# Fitting a minibinder to phosphoglycolate phosphatase

This site on phosphoglycolate phosphatase from Methanothermobacter thermautotrophicus mixes hydrophobic side chains with charged ones. A binder must displace water from the former without stranding the latter or crowding either. The binding changes below come from a computer model's assessment of predicted complexes, so neither structures nor outcomes are measured.

Target sequence: MRAIAVDIDGTITDKKRRLSLEAVKALRGAEEAGVPVIMVTGNILCFAMATSVLIGASGGVVAENGGVLHINDEVRVLGDISKAEMAYSHLKGIYPVRKVQFSDLRVSEIALTRDVPADTVREALRDFDVEVYDTGFAIHLTDPSVNKGSSLEILLESMGIEMEDVMAIGDSENDLEFIEAAGFRVAVANADPELREMADYVTSAAHGEGVAEAVRRFMGW

Starting minibinder, 93 residues: GGSGEADALNARKRAELEAEASGIRAQIRQDVRDLIDDEDEDEAEIKLDLDEFAEFVDQHKDLVAFMSVPRLVEVLRVLAKTLKTLHRIRLAR

Predicted structure:
């Protein structure tokens, strides 16, 4: 393993978005052993960058479900937010949709509260060029041309690391692409069934305790 | 961070002695204010976002107590720099 790519919300955090100290300890240990850690999240870049600093992660950041990269002090916007904006304008006219707190800091996608169910949102947006993810925390309207997997590959290329040399860890449907592309696929115990079915390893512990379990297993601790 | 502002943060070593006092929150707010007191036209909007982030850090006190004051200051610097970059991206479109 040359890198660890890990989701944040629901993976290294619990459902209340509290960061797991066990996950932090394990990921710091991997960094100290020369294995860079990459944050791969549906959340805003600011949150991902702060989490990266708290962990001591050195591997860069994929944010907004692949719509934004941060590497070498550079921000790259890969997703086209206008697709999400057109979809949101339509939804707002027919359902009481609301943006989540801090959605206006997003530059490539829009994130909604889950008050209107994801299946209702998908149905209403059938004719729109958007991807809809339900992460259990928010419903994301994203540019279909980007995802966590394709954007992680771009970030890794700049580091000289291939996807085959990466352990990827996640919990929700927006993680399918980056987990499937990785050389070692991990789903935490609380992960969506689809992710658990395609994983090489499903942890016995949920959330950050599951992340620590996976890190210890693949570092040989 | 890692610019000349790191020298201004040598006062942070003294703040480390204060980290376990009730002053951590005040120090975070002062550092956030120092970081957003540039001449950006949307200063008020940036300031609100940083204040909400400081409350998020406060809600995770168990994690923050695990950190050193220099690492917490680095979180604030990274947040401010990232928010300025995102704001410029939003204005450009």
């Amino acid at each position: 393993m040359r890198a660890i790519a890990v989701d944040i919300d629901g993976t290294i955090t619990d459902k209340k978005r509290r960061l797991s100290l066990e996950a932090v300890k394990a990921l710091r240990g991997a960094e100290e052993a020369g294995v860079p850690v990459i944050m791969v999240t549906g959340n805003i870049l600011c949150f991902a960058m702060a989490t990266s600093v708290l962990i001591g992660a050195s591997g860069g950041v994929v944010a907004e479900n692949g719509g934004v990269l941060h590497i070498n002090d550079e921000v790259r916007v890969l997703g086209d937010i206008s697709k999400a904006e057109m979809a949101y304008s339509h939804l707002k006219g027919i359902y009481p949709v609301r943006k989540v707190q801090f959605s206006d800091l997003r530059v490539s996608e829009i994130a909604l509260t889950r008050d209107v169910p994801a299946d209702t949102v998908r149905e209403a947006l059938r004719d729109f060029d958007v991807e809809v993810y339900d992460t259990g925390f928010a419903i994301h309207l994203t540019d279909p041309s980007v995802n966590k997997g394709s954007s992680l590959e771009i970030l890794l290329e700049s580091m000289g690391i291939e996807m085959e040399d990466v352990m990827a860890i996640g919990d929700s449907e927006n993680d399918l692409e980056f987990i499937e592309a990785a050389g070692f696929r991990v789903a935490v115990a609380n992960a969506d069934p689809e992710l658990r079915e395609m994983a090489d390893y499903v942890t016995s512990a949920a959330h950050g305790e599951g992340v620590a379990e996976a890190v210890r297993r693949f570092m040989g601790w | 961070g890692g610019s000349g502002e790191a020298d201004a943060l040598n006062a942070r070593k003294r703040a480390e002695l204060e980290a376990e006092a009730s002053g951590i929150r005040a120090q975070i707010r002062q550092d956030v204010r120092d970081l957003i007191d540039d001449e950006d036209e949307d200063e008020a909007e940036i300031k609100l976002d940083l204040d909400e982030f400081a409350e998020f850090v406060d809600q995770h006190k168990d994690l923050v107590a695990f950190m050193s004051v220099p690492r917490l200051v680095e979180v604030l610097r990274v947040l401010a720099k990232t928010l300025k970059t995102l704001h410029r991206i939003r204005l450009a479109r």

Each round mutates the running best, initially this starting design, which the model cannot place reliably on the target.

## The target's helical face

Round 1. Is H60D+T82W+R93T expected to be affinity-enhancing or affinity-reducing?

Result: Expected to be neither. The variant fares as poorly as the start and also lacks a dependable binding position, leaving no contacts to interpret. The start remains the running best.

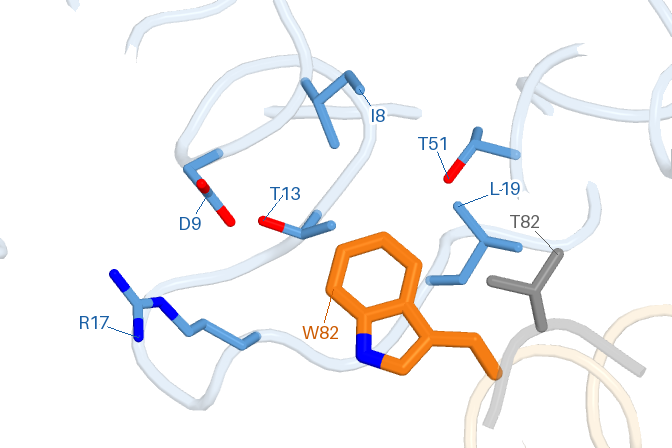
T82W, with the old binder laid onto the new pose near target Arg17, Leu19 and Thr51; the old side chain is gray, the new one orange and target residues blue. Throughout, dashed lines are the polar contacts of just the one model drawn; a bond that most other predictions lack is treated as absent in the text.

Round 2. Verdict on D49E+L79F+R93Q?

Result: Predicted to be highly beneficial, and all three mutations carry forward. The binder now docks convincingly. Its Phe79 lies against target Cys46, Phe47 and Ala50, its Gln93 hydrogen-bonds to the backbone of target Val107, and its Glu49 has no consistent partner. An aromatic ring plausibly anchors this hydrophobic patch, but no mutation is tested alone.

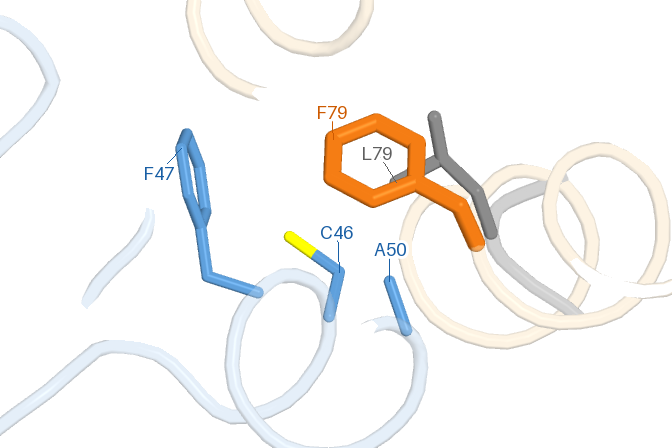
L79F beside target Cys46, Phe47 and Ala50.

Round 3. Can the V75A variant out-bind the running best in the model?

Result: No, it roughly ties and is not kept. Binder Val75 touches target Ala50 and Val53, and alanine adds Leu54. With contacts both gained and lost elsewhere, either small hydrophobic residue seems adequate in this design.

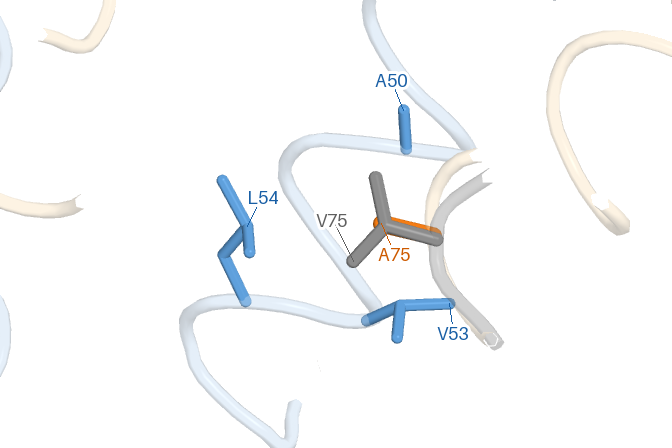
V75A beside target Ala50, Val53 and Leu54.

Round 4. Is M67Y expected to raise or lower affinity?

Result: Expected to lower it. Like methionine, tyrosine in this binder loop rests on target Leu54, and it adds a hydrogen bond to that residue's backbone. However, binder Leu63 loses target Leu54 and binder Phe56 loses target Thr51. The new bond may not repay the cost of accommodating a rigid ring.

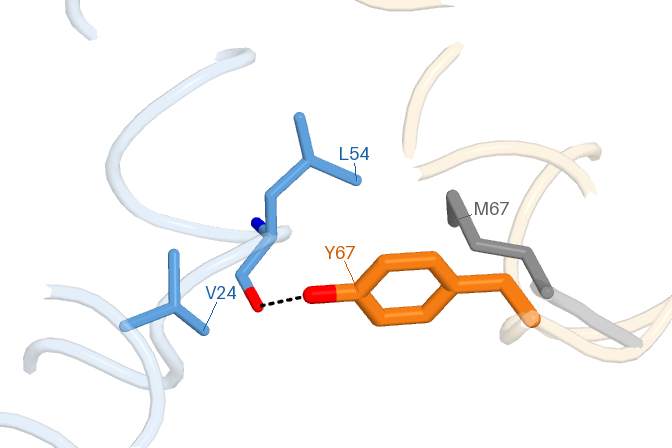
M67Y with target Val24 and Leu54.

## The flanking loops and neighboring helices

Round 5. Verdict on Q59L?

Result: Predicted to be neutral, so the binder keeps Gln59. Leucine preserves contact with target Arg17 and adds packing and a backbone hydrogen bond to Arg18. Binder Asp62 gains a salt bridge to that same Arg18, but lost packing on target Leu19 and Val53 may offset these additions.

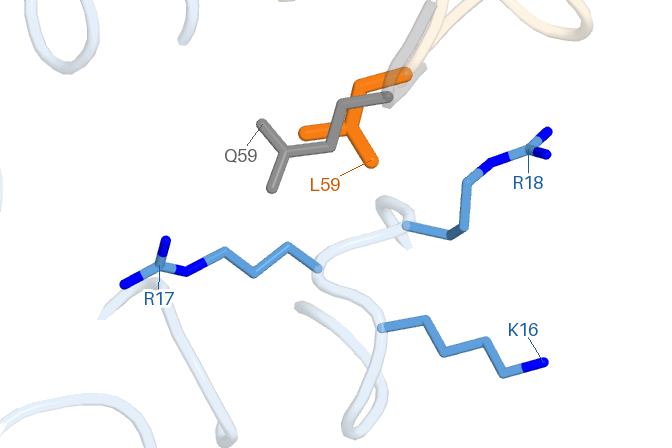
Q59L beside target Lys16, Arg17 and Arg18.

Round 6. Is the E52Y+T85N+Q93Y variant predicted to out-bind the running best?

Result: No, it falls short. Binder Tyr52 reaches target Leu105 as well as Phe102, but binder Asn85 only grazes target Val75, where threonine sits snugly. Binder Tyr93 trades the hydrogen bond to target Val107 for packing on Ile81 and Val107. Either loss could matter, as could the added bulk.

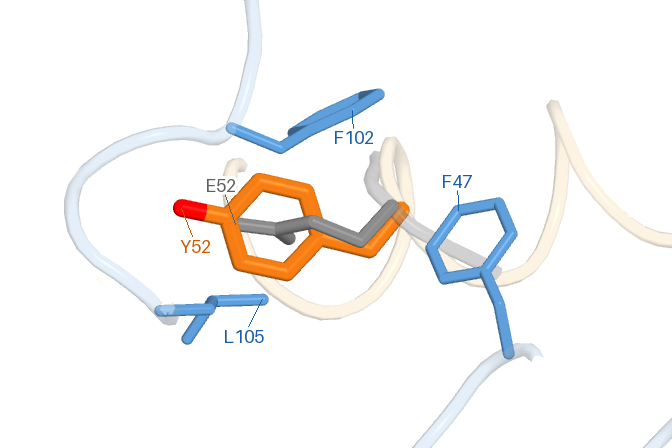
E52Y with target Phe47, Phe102 and Leu105.

Round 7. Is T82V expected to enhance or reduce affinity?

Result: Expected to do neither, and binder Thr82 stays. Valine keeps the contacts with target Leu45 and Cys46 and adds Met49. The two side chains are similar in shape, so the tie suggests that threonine's hydroxyl is dispensable.

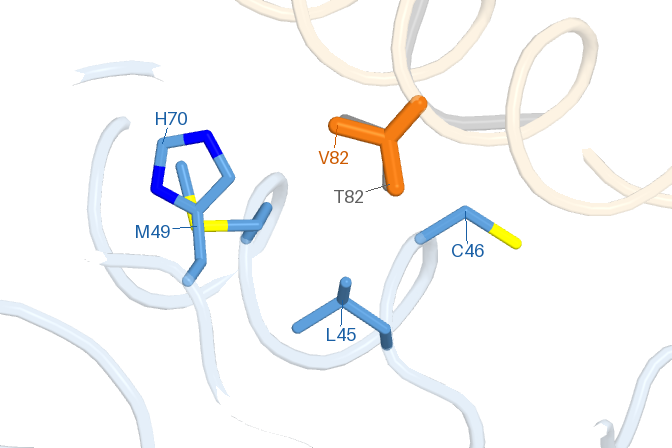
T82V among target Leu45, Cys46, Met49 and His70.

Round 8. Verdict on F56L+L83V+Q93W?

Result: Predicted to be detrimental. Binder Phe56 spans target Phe47, Ala50, Thr51 and Leu54, whereas leucine merely brushes Phe47 and Ala50. Binder Val83 retains target Cys46 and Leu105, while binder Trp93 replaces the hydrogen bond to target Val107 with packing. The lost ring and lost bond are both plausible causes.

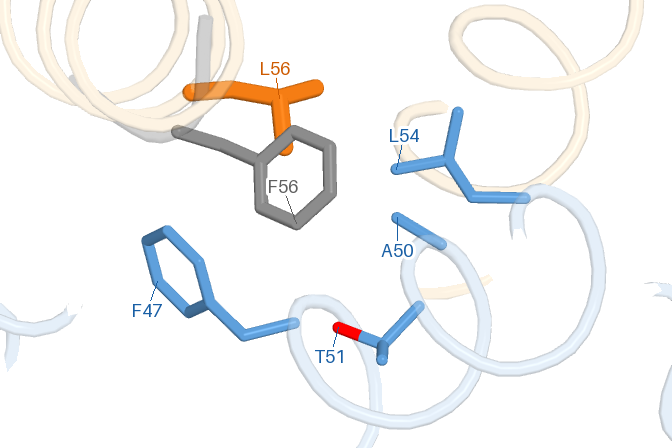
F56L against target Phe47, Ala50, Thr51 and Leu54.

Round 9. Can the E52A variant beat the running best in predicted binding?

Result: Yes, by a wide margin, and it becomes the running best. Binder Glu52 leans on target Phe102, while alanine meets both Phe102 and Phe47. Binder Leu48 and Arg90 now reach target Leu105, although Arg90 gives up a salt bridge to target Glu85. Replacing a carboxylate with a small nonpolar group probably avoids stripping water from a charge beside these rings and permits a closer fit.

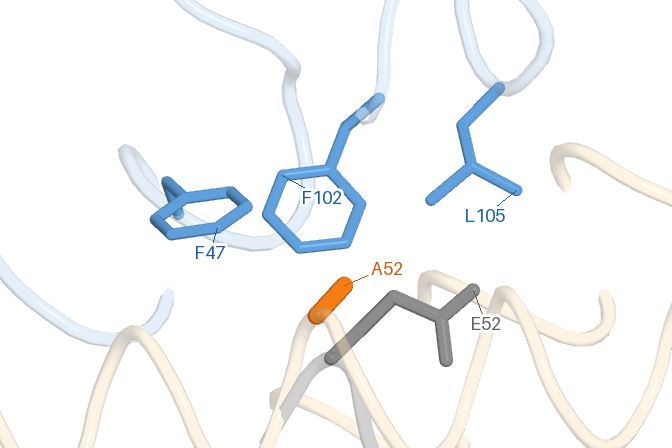
E52A with target Phe47, Phe102 and Leu105.

## Around target Ala50, Val53 and Leu54

Round 10. Is H60S+F66D+V75A expected to be affinity-enhancing or affinity-reducing?

Result: Expected to be strongly reducing. Binder His60 touches target Leu19 and Leu54, but serine keeps only Leu54. Binder position 66 has no stable partner either way, and binder Ala75 adds target Ala50. The whole binder shifts, pulling its Leu48 off target Phe102 and Leu105. This round cannot show which mutation is responsible.

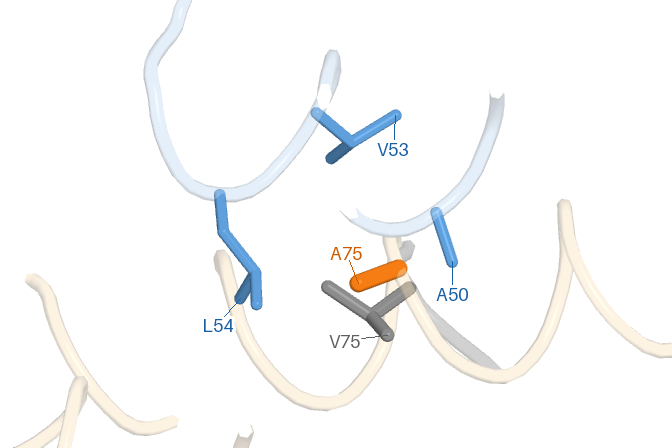
V75A, one of this round's mutations, with target Ala50, Val53 and Leu54.

Round 11. Verdict on V75A alone?

Result: Predicted to be highly beneficial, and it carries forward. In the design with Ala52, binder Val75 touches only target Val53 and Leu54; alanine restores contact with Ala50. Binder Leu48, Phe66 and Leu83 also gain target Asp104, Leu21 and Leu105, respectively.

Only E52A separates this background from that of round 3, where the same mutation ties. Perhaps the two alanines together let the helices settle closer. The loss in round 10 now points to H60S, F66D or their combination with V75A.

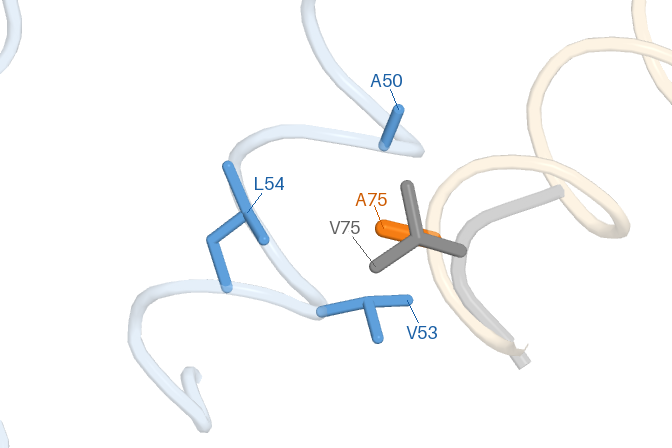
V75A facing target Ala50, Val53 and Leu54.

Round 12. Can the L48W+A75I+V78W variant out-bind the running best in the model?

Result: No, it falls far short. Binder Trp48 keeps target Leu105 but loses Phe102 and Asp104. Binder Ile75 has the same partners as alanine, and binder Trp78 extends beyond target Met49 and Val53 to His70. Binder Phe56 and His60 both leave target Leu54, suggesting that the combined bulk props the surfaces apart.

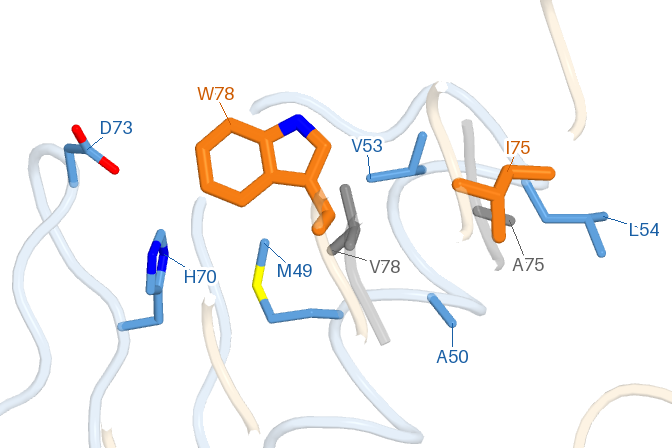
A75I+V78W near target Met49, Ala50, Val53, Leu54 and His70.

## Around target Leu45 and Cys46

Round 13. Is D51A+F66D+T82S expected to strengthen or weaken binding?

Result: Expected to do neither, so the running best stands. Binder Ala51 still meets target Phe102, and binder Asp66 still meets target Leu21. Binder Ser82 keeps target Cys46 but loses Leu45. These changes seem tolerable together, making H60S the likelier culprit in round 10, though it is never isolated.

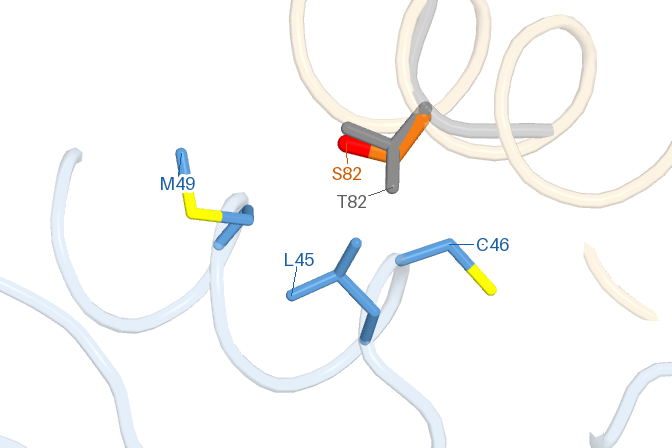
T82S beside target Leu45, Cys46 and Met49.

Round 14. Verdict on V78F+L86W+R90W?

Result: Predicted to be severely detrimental. In the running best, Val78 covers target Met49 and Val53, binder Leu86 covers target Leu45, Cys46 and Val107, and binder Arg90 hydrogen-bonds to the backbone of target Asp104. The variant cannot be placed reliably. Three aromatic rings may overfill this helix face, but there are no trustworthy new contacts to confirm it.

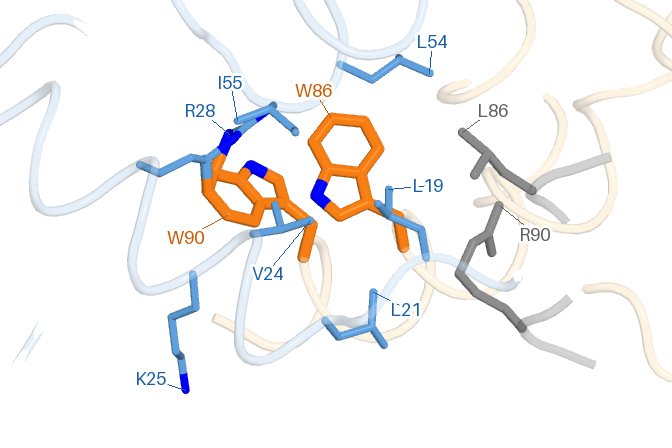
L86W+R90W, with the old binder laid onto the new pose near target Leu21, Val24, Arg28 and Leu54.

Round 15. Is the T82L variant predicted to out-bind the running best?

Result: No, it trails by a long way. Binder Leu82 keeps target Leu45 and Cys46 and adds Met49 and His70, yet binder Leu48 loses target Asp104 and binder Leu83 loses target Leu105. Since valine and serine are tolerated in earlier variants, leucine is probably too long for this spot.

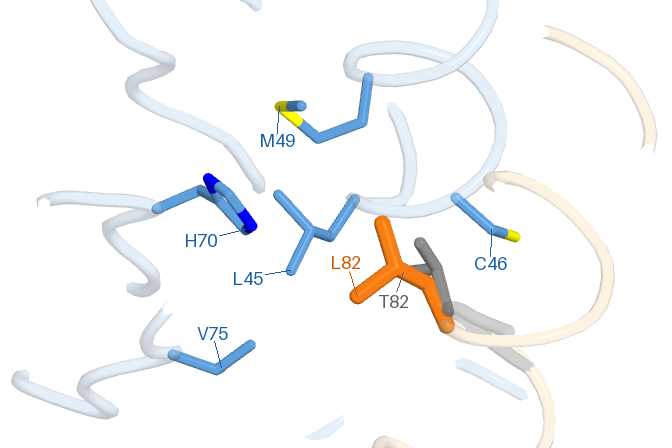
T82L among target Leu45, Cys46, Met49, His70 and Val75.

## The whole interface

The overall best is the round 11 design, carrying D49E+E52A+V75A+L79F+R93Q. It has a confidently modelled interface and is predicted to bind far better than the start.

Final sequence: GGSGEADALNARKRAELEAEASGIRAQIRQDVRDLIDDEDEDEAEIKLELDAFAEFVDQHKDLVAFMSVPRLVEALRVFAKTLKTLHRIRLAQ

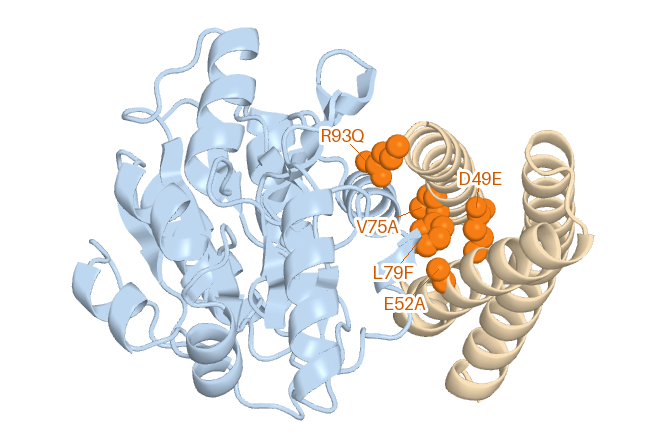
The final complex, with the target pale blue, the binder pale orange and side chains that differ from the start as orange spheres.

The predictions favor two binder helices fitted closely over the target's hydrophobic stretch from Leu45 to Leu54. Binder Phe56 and Phe79 supply aromatic cover for target Phe47 and Ala50, while binder Leu48, Val78, Leu83 and Leu86 provide medium-sized aliphatic packing. At the edge, binder Arg90 and Gln93 hydrogen-bond to the target backbone. These roles are inferred from contacts and grouped mutations.

The clearest preferences come from single mutations: alanine at binder position 52, alanine at 75 once Ala52 is present, and a compact residue such as threonine or valine at 82. The predictions argue against glutamate at 52, tyrosine at 67, leucine at 82 and several bulky replacements at once along the binding face, even where larger side chains reach more of the target.